Antibody variants against an AbrB family transcriptional regulator

Target, an AbrB family transcriptional regulator from Burkholderiales: MNSALKLEHRHAGRRIVIPPGGVQGLRPGDLGVCAIGGGAEGWAVVHVGPRGDVADLGGDLYFGTHEEALSFAKELIDLWQAQQPGPSPE

Starting Fv (heavy chain H: and light chain L:, each numbered sequentially; target residues have no prefix): VH: QVQLVQSGAEVKKPGASVKVSCKASGYSFDPLDMNWVRQAPRQGLEWMGMILPSFNITRYAQKFKDRVTMTRDTSTSTVYMELSSLRSEDTAVYYCARDELIDLIIIPGPYWGQGTLVTVSS VL: DIVMTQTPLSLSVTPGQPASISCRSSESAVDRFGNNQLYWYLHKPGQPPQLLIYLASNRASGVPDRFSGSGSGTDFTLKISRVEAEDVGVYYCMQVRETPFTFGGGTKVEIK

This is the structural model for those sequences.
């Protein structure tokens, strides 16, 4: 999208949001790509759990661009899905 | 099942460099950090730095930043830690440790390599 | 750097008795979203370190329920309700709120 920032993405059935208002624009189950210092200090990747709790997935790592942060979020979703266990063996 | 296998023990002279490898088995590289931690004789654990292999992003503890380089080889799922200008106080067991993703929460260091003894002596 | 202070330095425990290890951080281990970024590891002789507790109070996979973690902010505790021979080793806390990640000095647990 060369002319406008796309604020919502879907990847493997999971929503990734670039919320203009920060984490308050996120819902349970979302991954968020959140600007730090309006983007001047980088971009954080977060996850909102089922109870609304927010986890900072990059730790203290901020990405230089929202595209890098979005790519990281997509890779985490792919890793999570690949790790999903089948039925427990008995 | 994640398994990390490190290269074998090394004996080095002061001023030399050492390059320790850490091969992850059973998967391609992913977005999770690989950390390097060492333990000198009769001392505790010391974090040296980490590499995020998918993005080739590294973060080093300030103590090591001028002497350590962490790299990866995506074709073999291997991470390397190179420590230069070795001193006797760099004698230690060096561990690689990989994070785990649980319910989209990144957990540091549940998987550890077996350790690599590096001895620096004249 | 965040300094992690463990007490005691060592414990000698009769089998079946409880053990308690304290970890104090020089700065809060709480991240900007309220999560306690505090982890406990066991380093058994001849083995690499093993994760026991993540986010202050959650047991890692395969860790027996006799291990429990508690605390928040700057003060954290690992408890072993009944020490067994296989629990011998050096226990470390680690903060992961900010780089450099730092470990406590370790607590050696042995059976008397």
């Amino acid at each position: 999208m060369n002319s406008a920032l796309k604020l919502e993405h879907r990847h493997a059935g999971r929503r990734i949001v670039i919320p203009p208002g920060g984490v308050q624009g996120l819902r349970p189950g979302d991954l968020g790509v959140c600007a730090i210092g309006g983007g001047a200090e980088g971009w954080a990747v977060v996850h909102v759990g089922p109870r609304g709790d927010v986890a900072d997935l990059g730790g203290d790592l901020y990405f230089g661009t929202h595209e890098e942060a979005l790519s990281f979020a997509k890779e985490l979703i792919d890793l999570w899905q690949a790790q999903q266990p089948g039925p427990s063996p008995e | 099942q994640v398994q990390l296998v490190q290269s074998g023990a090394e004996v080095k002279k002061p001023g030399a460099s050492v390059k320790v490898s850490c091969k992850a088995s059973g998967y391609s590289f992913d977005p999770l950090d690989m950390n390097w931690v060492r333990q000198a004789p009769r001392q505790g654990l010391e974090w040296m730095g980490m590499i995020l292999p998918s993005f080739n992003i590294t973060r080093y503890a300030q103590k090591f930043k001028d002497r350590v380089t962490m790299t990866r080889d995506t074709s073999t799922s291997t991470v390397y830690m190179e420590l230069s200008s070795l001193r006797s106080e760099d004698t230690a067991v060096y561990y690689c440790a990989r994070d785990e993703l649980i319910d989209l929460i990144i957990i540091p260091g549940p998987y550890w390599g077996q350790g690599t003894l590096v001895t620096v002596s004249s | 750097d965040i300094v992690m202070t463990q007490t005691p330095l060592s414990l000698s425990v009769t089998p079946g008795q409880p053990a308690s290890i304290s970890c104090r951080s020089s700065e809060s281990a709480v991240d900007r979203f309220g999560n306690n970024q505090l982890y406990w590891y066991l380093h058994k002789p001849g083995q690499p370190p093993q994760l026991l507790i993540y986010l202050a109070s959650n047991r890692a996979s395969g860790v027996p329920d006799r291990f429990s973690g508690s605390g928040s902010g700057t003060d954290f505790t690992l408890k072993i309700s009944r020490v067994e021979a296989e629990d011998v080793g050096v226990y470390y806390c680690m903060q992961v709120r900010e780089t450099p990640f730092t470990f406590g000095g370790g607590t050696k647990v042995e059976i008397k």

All structures and binding outcomes here were computed, and none was measured.

1. Two mutations were made to the starting Fv, the initial reference: F to R at position H:55 and L to P at position H:101. H:F55 had rested on S71, F72 and E75, and H:L101 on L76, L79 and W80. The predicted outcome was a decline in binding. No reliable pose emerged, but charge and proline probably suited this largely nonpolar helical face poorly.

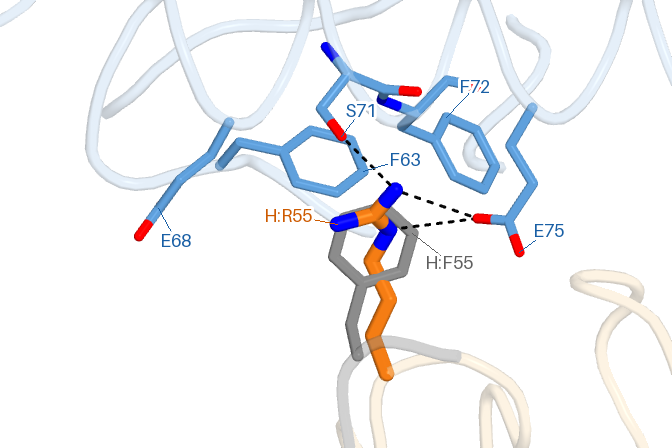
F (gray) to R (orange) at position H:55, with target residues including S71, F72 and E75 in blue. Only one of the repeated predictions is pictured each time, with dashes for its possible hydrogen bonds; some don't hold up in repeat predictions, and the text doesn't count them.

2. This candidate combined F to Y at position L:33 with E to D at position L:98. L:F33 had lain against V23, V46, V54 and D56, while L:E98 grazed D60. Carrying both, the binder was predicted to attach about as firmly, and the reference stayed. Tyrosine kept the same partners, suggesting room for its hydroxyl, while L:D98 sat near the like-charged D60.

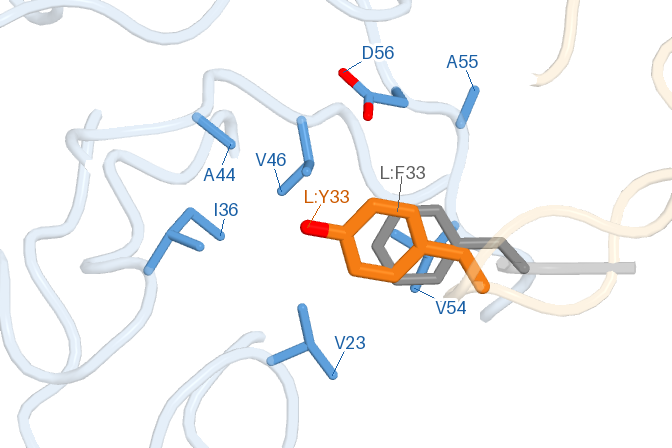
F to Y at position L:33, beside V23, V46, V54 and D56.

3. D to R at position H:103 accompanied L to D at position H:104. H:D103 had only brushed H47 and W80, whereas H:L104 packed against both and R14. In this variant, the modelled hold was weaker. The complex could not be placed with confidence; burying a carboxylate beside W80, or reversing the neighbouring charge, may have been costly.

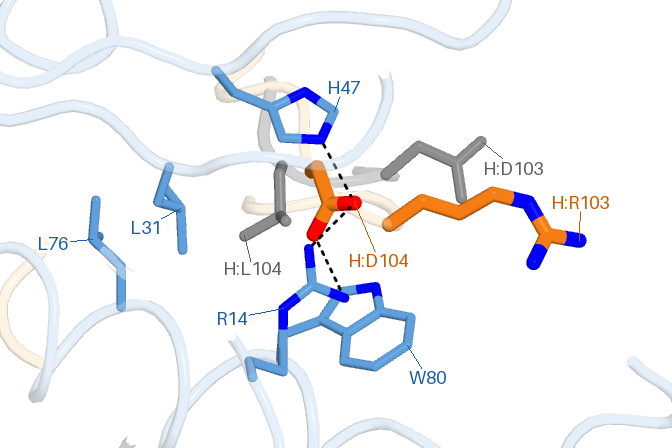
L to D at position H:104 and D to R at position H:103, near R14, H47 and W80.

4. R to L at position H:59 was paired with I to V at position H:106. H:R59 had formed a salt bridge with D60, and H:I106 had touched L57 and L76. With these made, binding was expected to be poorer. The pose was uncertain and the effects inseparable, although leucine could not have supplied the salt bridge.

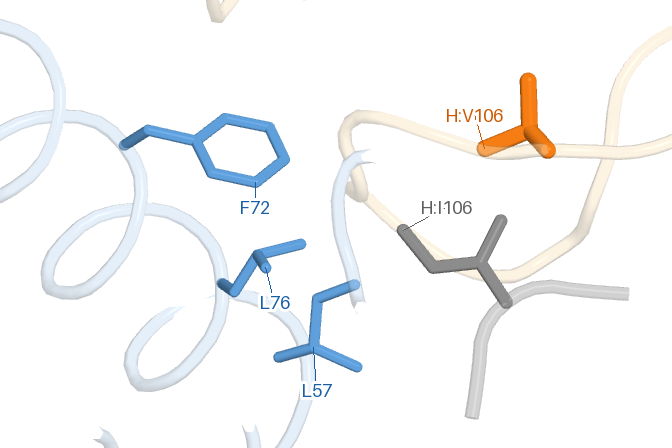
I to V at position H:106, overlaid on the reference pose beside L57, F72 and L76.

5. The mutations were P to L at position H:31 and T to V at position L:99. H:P31 had contacted F72, E75, L76 and L79, and L:T99 had hydrogen-bonded to D60 through backbone and side chain. The computed outcome was essentially no change, and neither was kept. H:L31 reached only E75 and L79, and H:F55 traded S71 and E75 for E68. L:V99 retained the backbone bond and packing with D60, so the hydroxyl seemed dispensable.

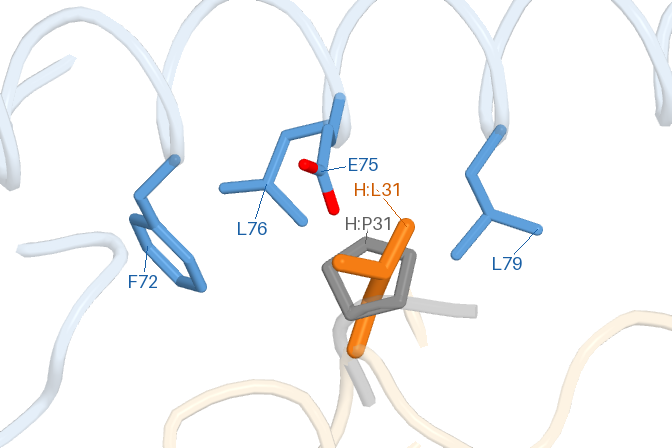
P to L at position H:31, facing F72, E75, L76 and L79.

6. D to M at position H:30 came with R to H at position L:32. H:D30 had leaned on L79, and L:R32 had both packed against and hydrogen-bonded to Y62. So altered, the binder was predicted to attach with similar firmness, leaving the reference in place. H:M30 found no lasting partner, while L:H32 lay against I36 and Y62, its ring perhaps compensating for the lost hydrogen bond.

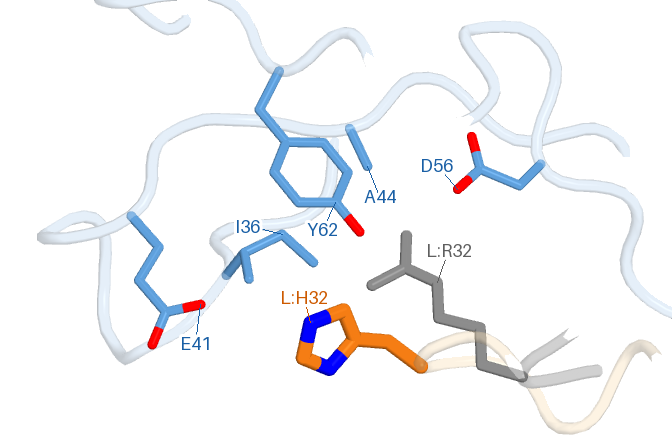
R to H at position L:32, near I36 and Y62.

7. F to L at position H:55 was combined with L to P at position H:104. H:F55 had covered S71, F72 and E75, and H:L104 had met R14, H47 and W80. This variant's predicted hold was weaker. No dependable structure resulted; losing the aromatic ring or constraining the loop with proline could each have contributed.

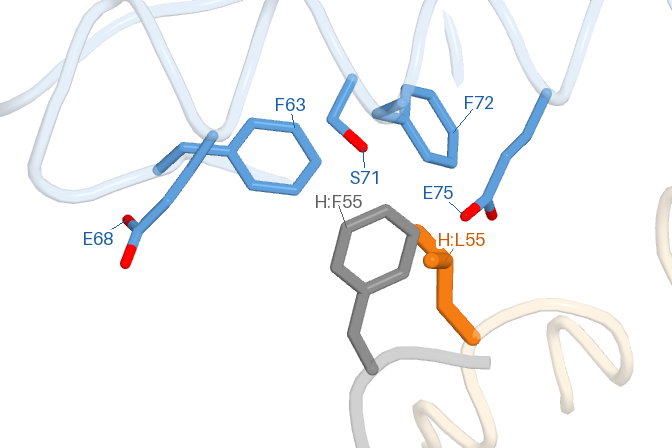
F to L at position H:55, beside S71, F72 and E75.

8. This candidate carried L to M at position H:104 and F to Y at position L:33. The leucine had touched R14, H47 and W80, and the phenylalanine V23, V46, V54 and D56. With both made, binding was expected to be better, and the candidate became the reference. L:Y33 kept those partners, H:M104 met the target's L31, H47 and W80, and H:L101 lost L76. Flexible methionine may have fitted its site more closely, though neither mutation was tested alone.

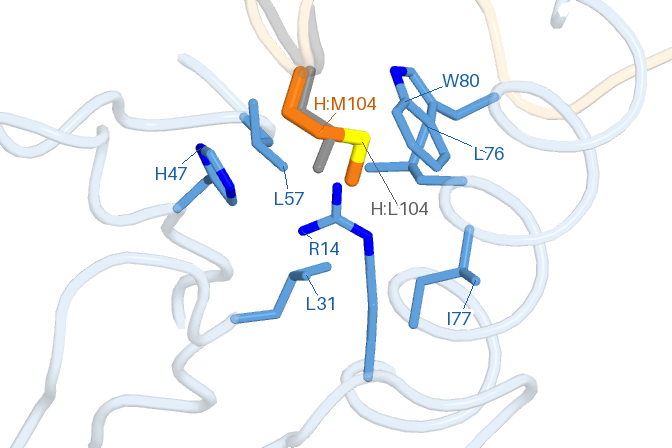
L to M at position H:104, among target residues R14, L31, H47 and W80.

9. The binder received L to F at position H:52 and L to V at position H:101. H:L52 had touched F72; H:L101 had packed against L79 and W80, with a backbone hydrogen bond to Q83. The predicted outcome was a steep decline. Without a trustworthy pose, crowding by phenylalanine and the short reach of valine both remained plausible causes.

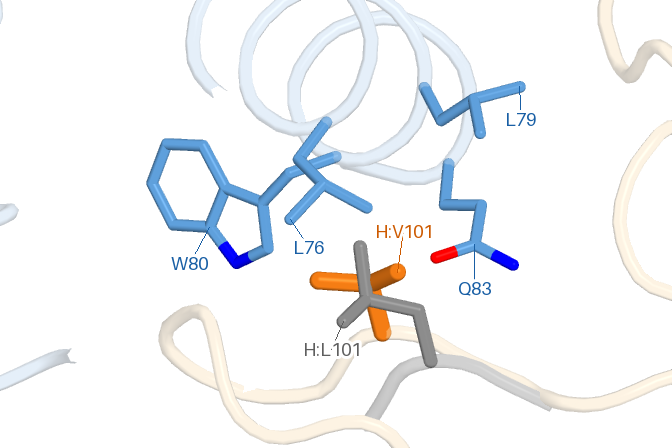
L to V at position H:101, near L76, L79, W80 and Q83.

10. L to I at position H:101 accompanied R to E at position L:32. H:L101 had engaged L79, W80 and Q83, while L:R32 touched I36 and hydrogen-bonded to Y62. Carrying these, the binder was predicted to attach far less firmly. Its placement was unresolved. Branching close to the backbone may have disturbed the heavy-chain loop, and glutamate may have been unwelcome near the acidic D56.

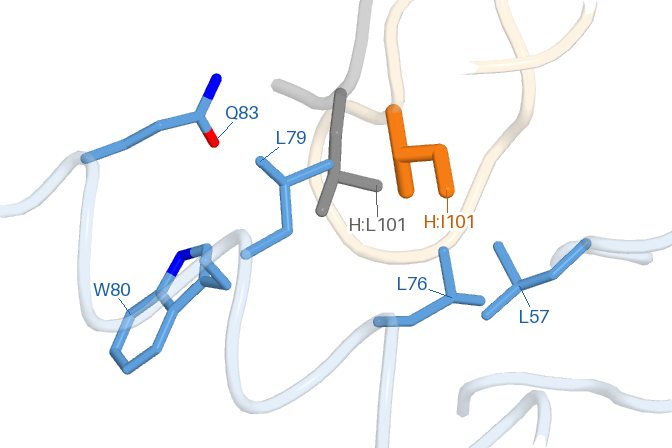
L to I at position H:101, overlaid on the reference pose beside L76, L79 and W80.

11. I to V at position H:106 was joined by P to A at position H:110. H:I106 had contacted L57 and L76, and H:P110 had no consistent target partner. In this variant, the modelled hold was stronger, and it became the reference. H:V106 touched only L57, but H:L101 regained L76, and H:M104 exchanged the target's L31 for I77. Together the mutations may have let CDR-H3 settle better against the helix.

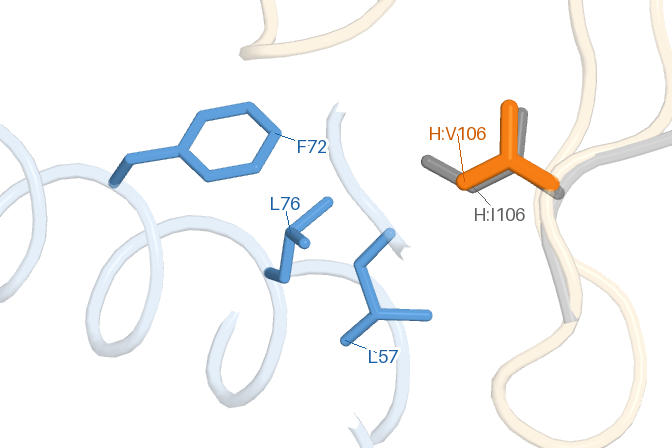
I to V at position H:106, facing L57, F72 and L76.

12. The mutations were R to N at position H:59 and Y to E at position L:33. H:R59 had bonded to D60's side chain and backbone and touched L61; L:Y33 had covered V23, V46, V54 and D56. With these made, binding was expected to be much poorer. No convincing pose was found. Asparagine could not replace the salt bridge, and glutamate was probably ill suited to valines bordered by an aspartate.

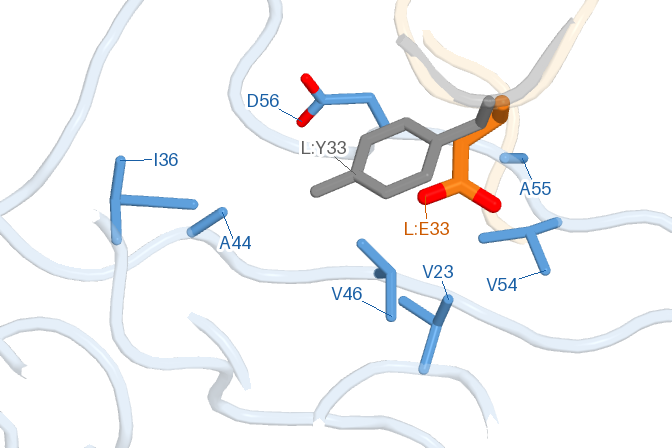
Y to E at position L:33, overlaid on the reference pose beside V23, V46, V54 and D56.

13. A single mutation, R to V at position L:32, replaced the arginine that lay against I36 and hydrogen-bonded to Y62. The computed outcome was a large decline in binding. Valine made no persistent contact, and new heavy-chain packing against L61 and F63 did not compensate. The position apparently needed a side chain able to reach Y62, as arginine and histidine had.

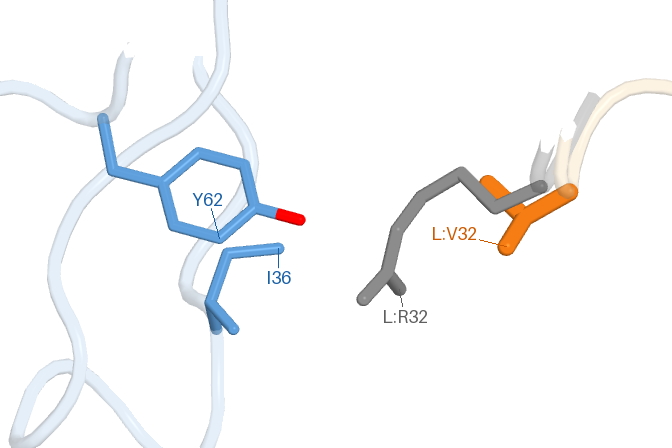
R to V at position L:32, with I36 and Y62.

14. V to I at position H:106 came with E to S at position L:98. H:V106 had touched L57, and L:E98 had skimmed D60. Bearing both, the binder was predicted to attach about equally firmly, so the reference stood. Isoleucine recovered L76, while serine stayed at the margin of D60. Either branched residue therefore seemed acceptable at H:106.

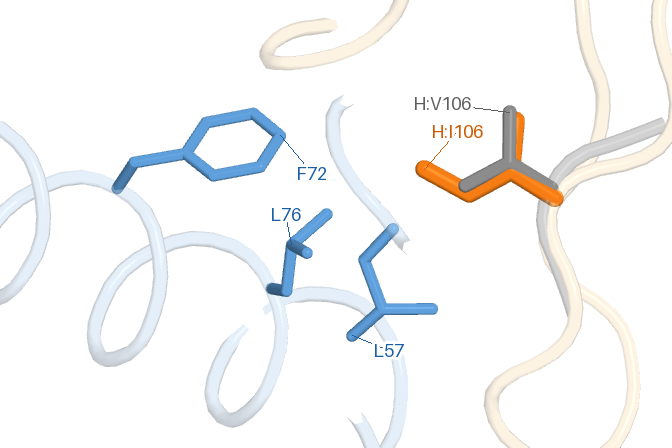
V to I at position H:106, near L57, F72 and L76.

15. L to M at position H:101 was paired with M to G at position H:104. H:L101 had rested on L76, L79 and W80, and H:M104 on R14, H47, I77 and W80. This variant's predicted hold was far weaker. Its geometry was uncertain, but glycine presumably emptied a hydrophobic site and loosened the loop. The share due to H:M101 was unknown.

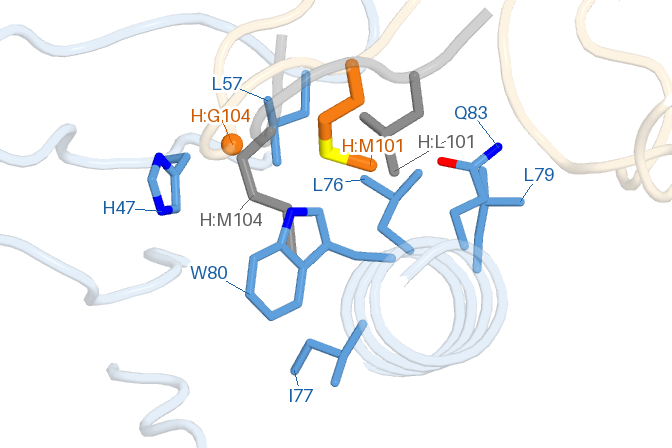
M to G at position H:104 and L to M at position H:101, around H47, L76, I77, L79 and W80.

16. D to I at position H:103 altered a residue that had merely brushed W80. With this mutation alone, binding was expected to be much poorer. Isoleucine brushed W80 just as lightly, so the contacts did not explain the result. A polar or acidic side chain may have helped to maintain the loop's shape.

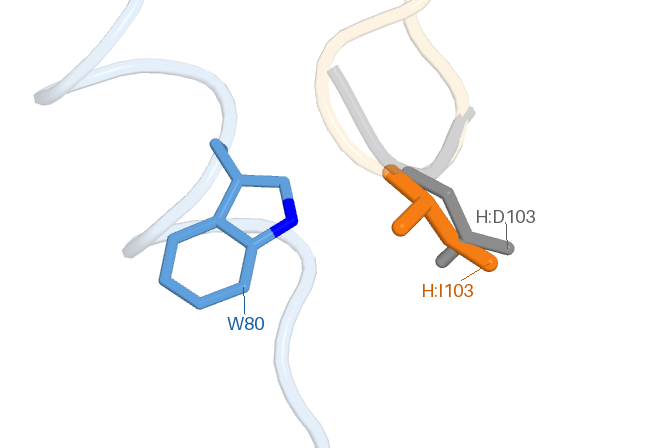
D to I at position H:103, beside W80.

17. The binder received D to F at position H:33, where aspartate had made no regular target contact. The predicted outcome was an improvement, and the candidate became the reference. The new ring packed against G58 and L61, probably burying nonpolar loop surface that the short, charged aspartate had left unused.

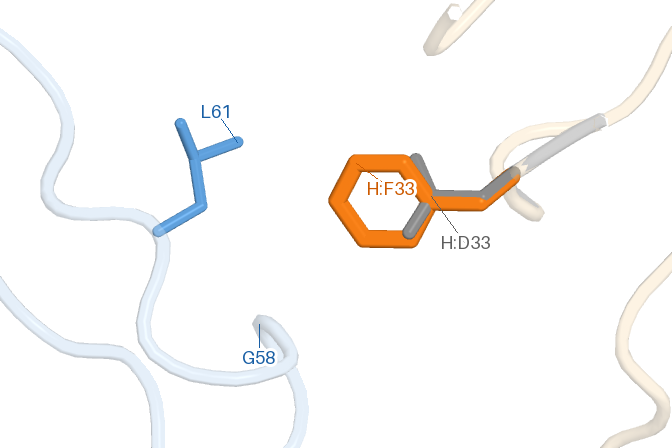
D to F at position H:33, with G58 and L61.

18. D to P at position H:30 accompanied D to E at position H:103. H:D30 had leaned on L79, and H:D103 had grazed W80. Carrying both, the binder was predicted to attach more firmly, and it became the reference. Both positions kept their partners while H:S54 lost its hydrogen bond to E75, so the contacts offered no clear reason. Proline may have steadied CDR-H1 while glutamate preserved the charge at H:103, but their effects were not separated.

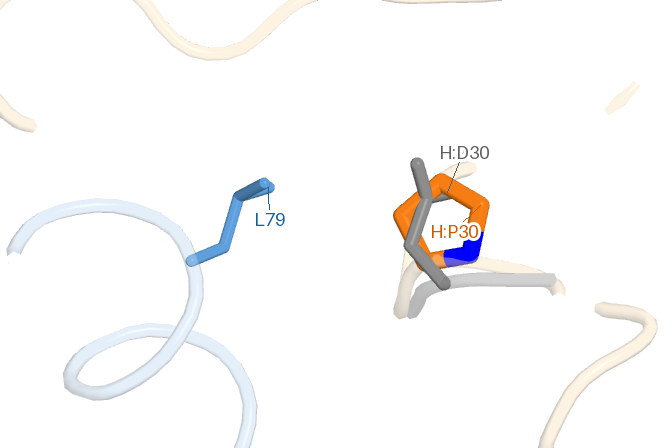
D to P at position H:30, beside L79.

Candidate 18 was the best overall, with predicted binding far better than that of the starting Fv. It carried H:P30, H:F33, H:E103, H:M104, H:V106, H:A110 and L:Y33.

Its sequence: VH: QVQLVQSGAEVKKPGASVKVSCKASGYSFPPLFMNWVRQAPRQGLEWMGMILPSFNITRYAQKFKDRVTMTRDTSTSTVYMELSSLRSEDTAVYYCARDELIEMIVIPGAYWGQGTLVTVSS VL: DIVMTQTPLSLSVTPGQPASISCRSSESAVDRYGNNQLYWYLHKPGQPPQLLIYLASNRASGVPDRFSGSGSGTDFTLKISRVEAEDVGVYYCMQVRETPFTFGGGTKVEIK

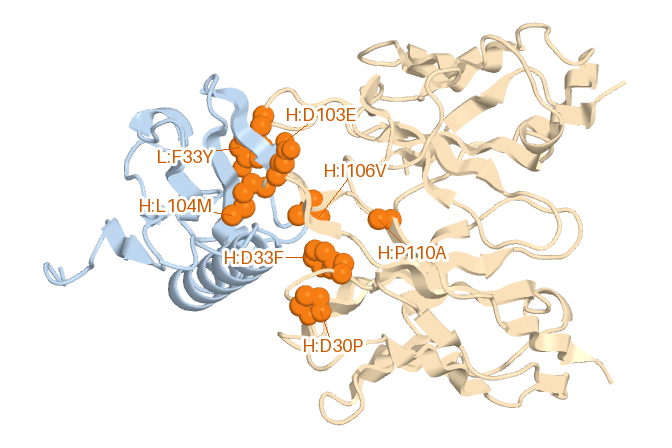
The whole final complex, with the target pale blue, the binder pale orange and side chains differing from the start as orange spheres.

The predictions favored broad nonpolar coverage of the target helix from F72 to W80, supplied by H:P31, H:L52, an aromatic ring at H:55, leucine at H:101 and a long hydrophobic side chain at H:104. Beside the helix, they favored valine or isoleucine at H:106 against L57, phenylalanine at H:33 over G58 and L61, and an aromatic ring at L:33 over V23, V46 and V54. The preferred polar anchors were H:R59 at D60 and a residue at L:32 that reached Y62, with an acidic residue retained at H:103 despite its slight contact.

The clearest things to avoid, each tested alone, were valine at L:32 and isoleucine at H:103. Paired mutations argued less directly against charges on the hydrophobic patches, loss of H:R59, replacement of H:L101, and proline or glycine at H:104.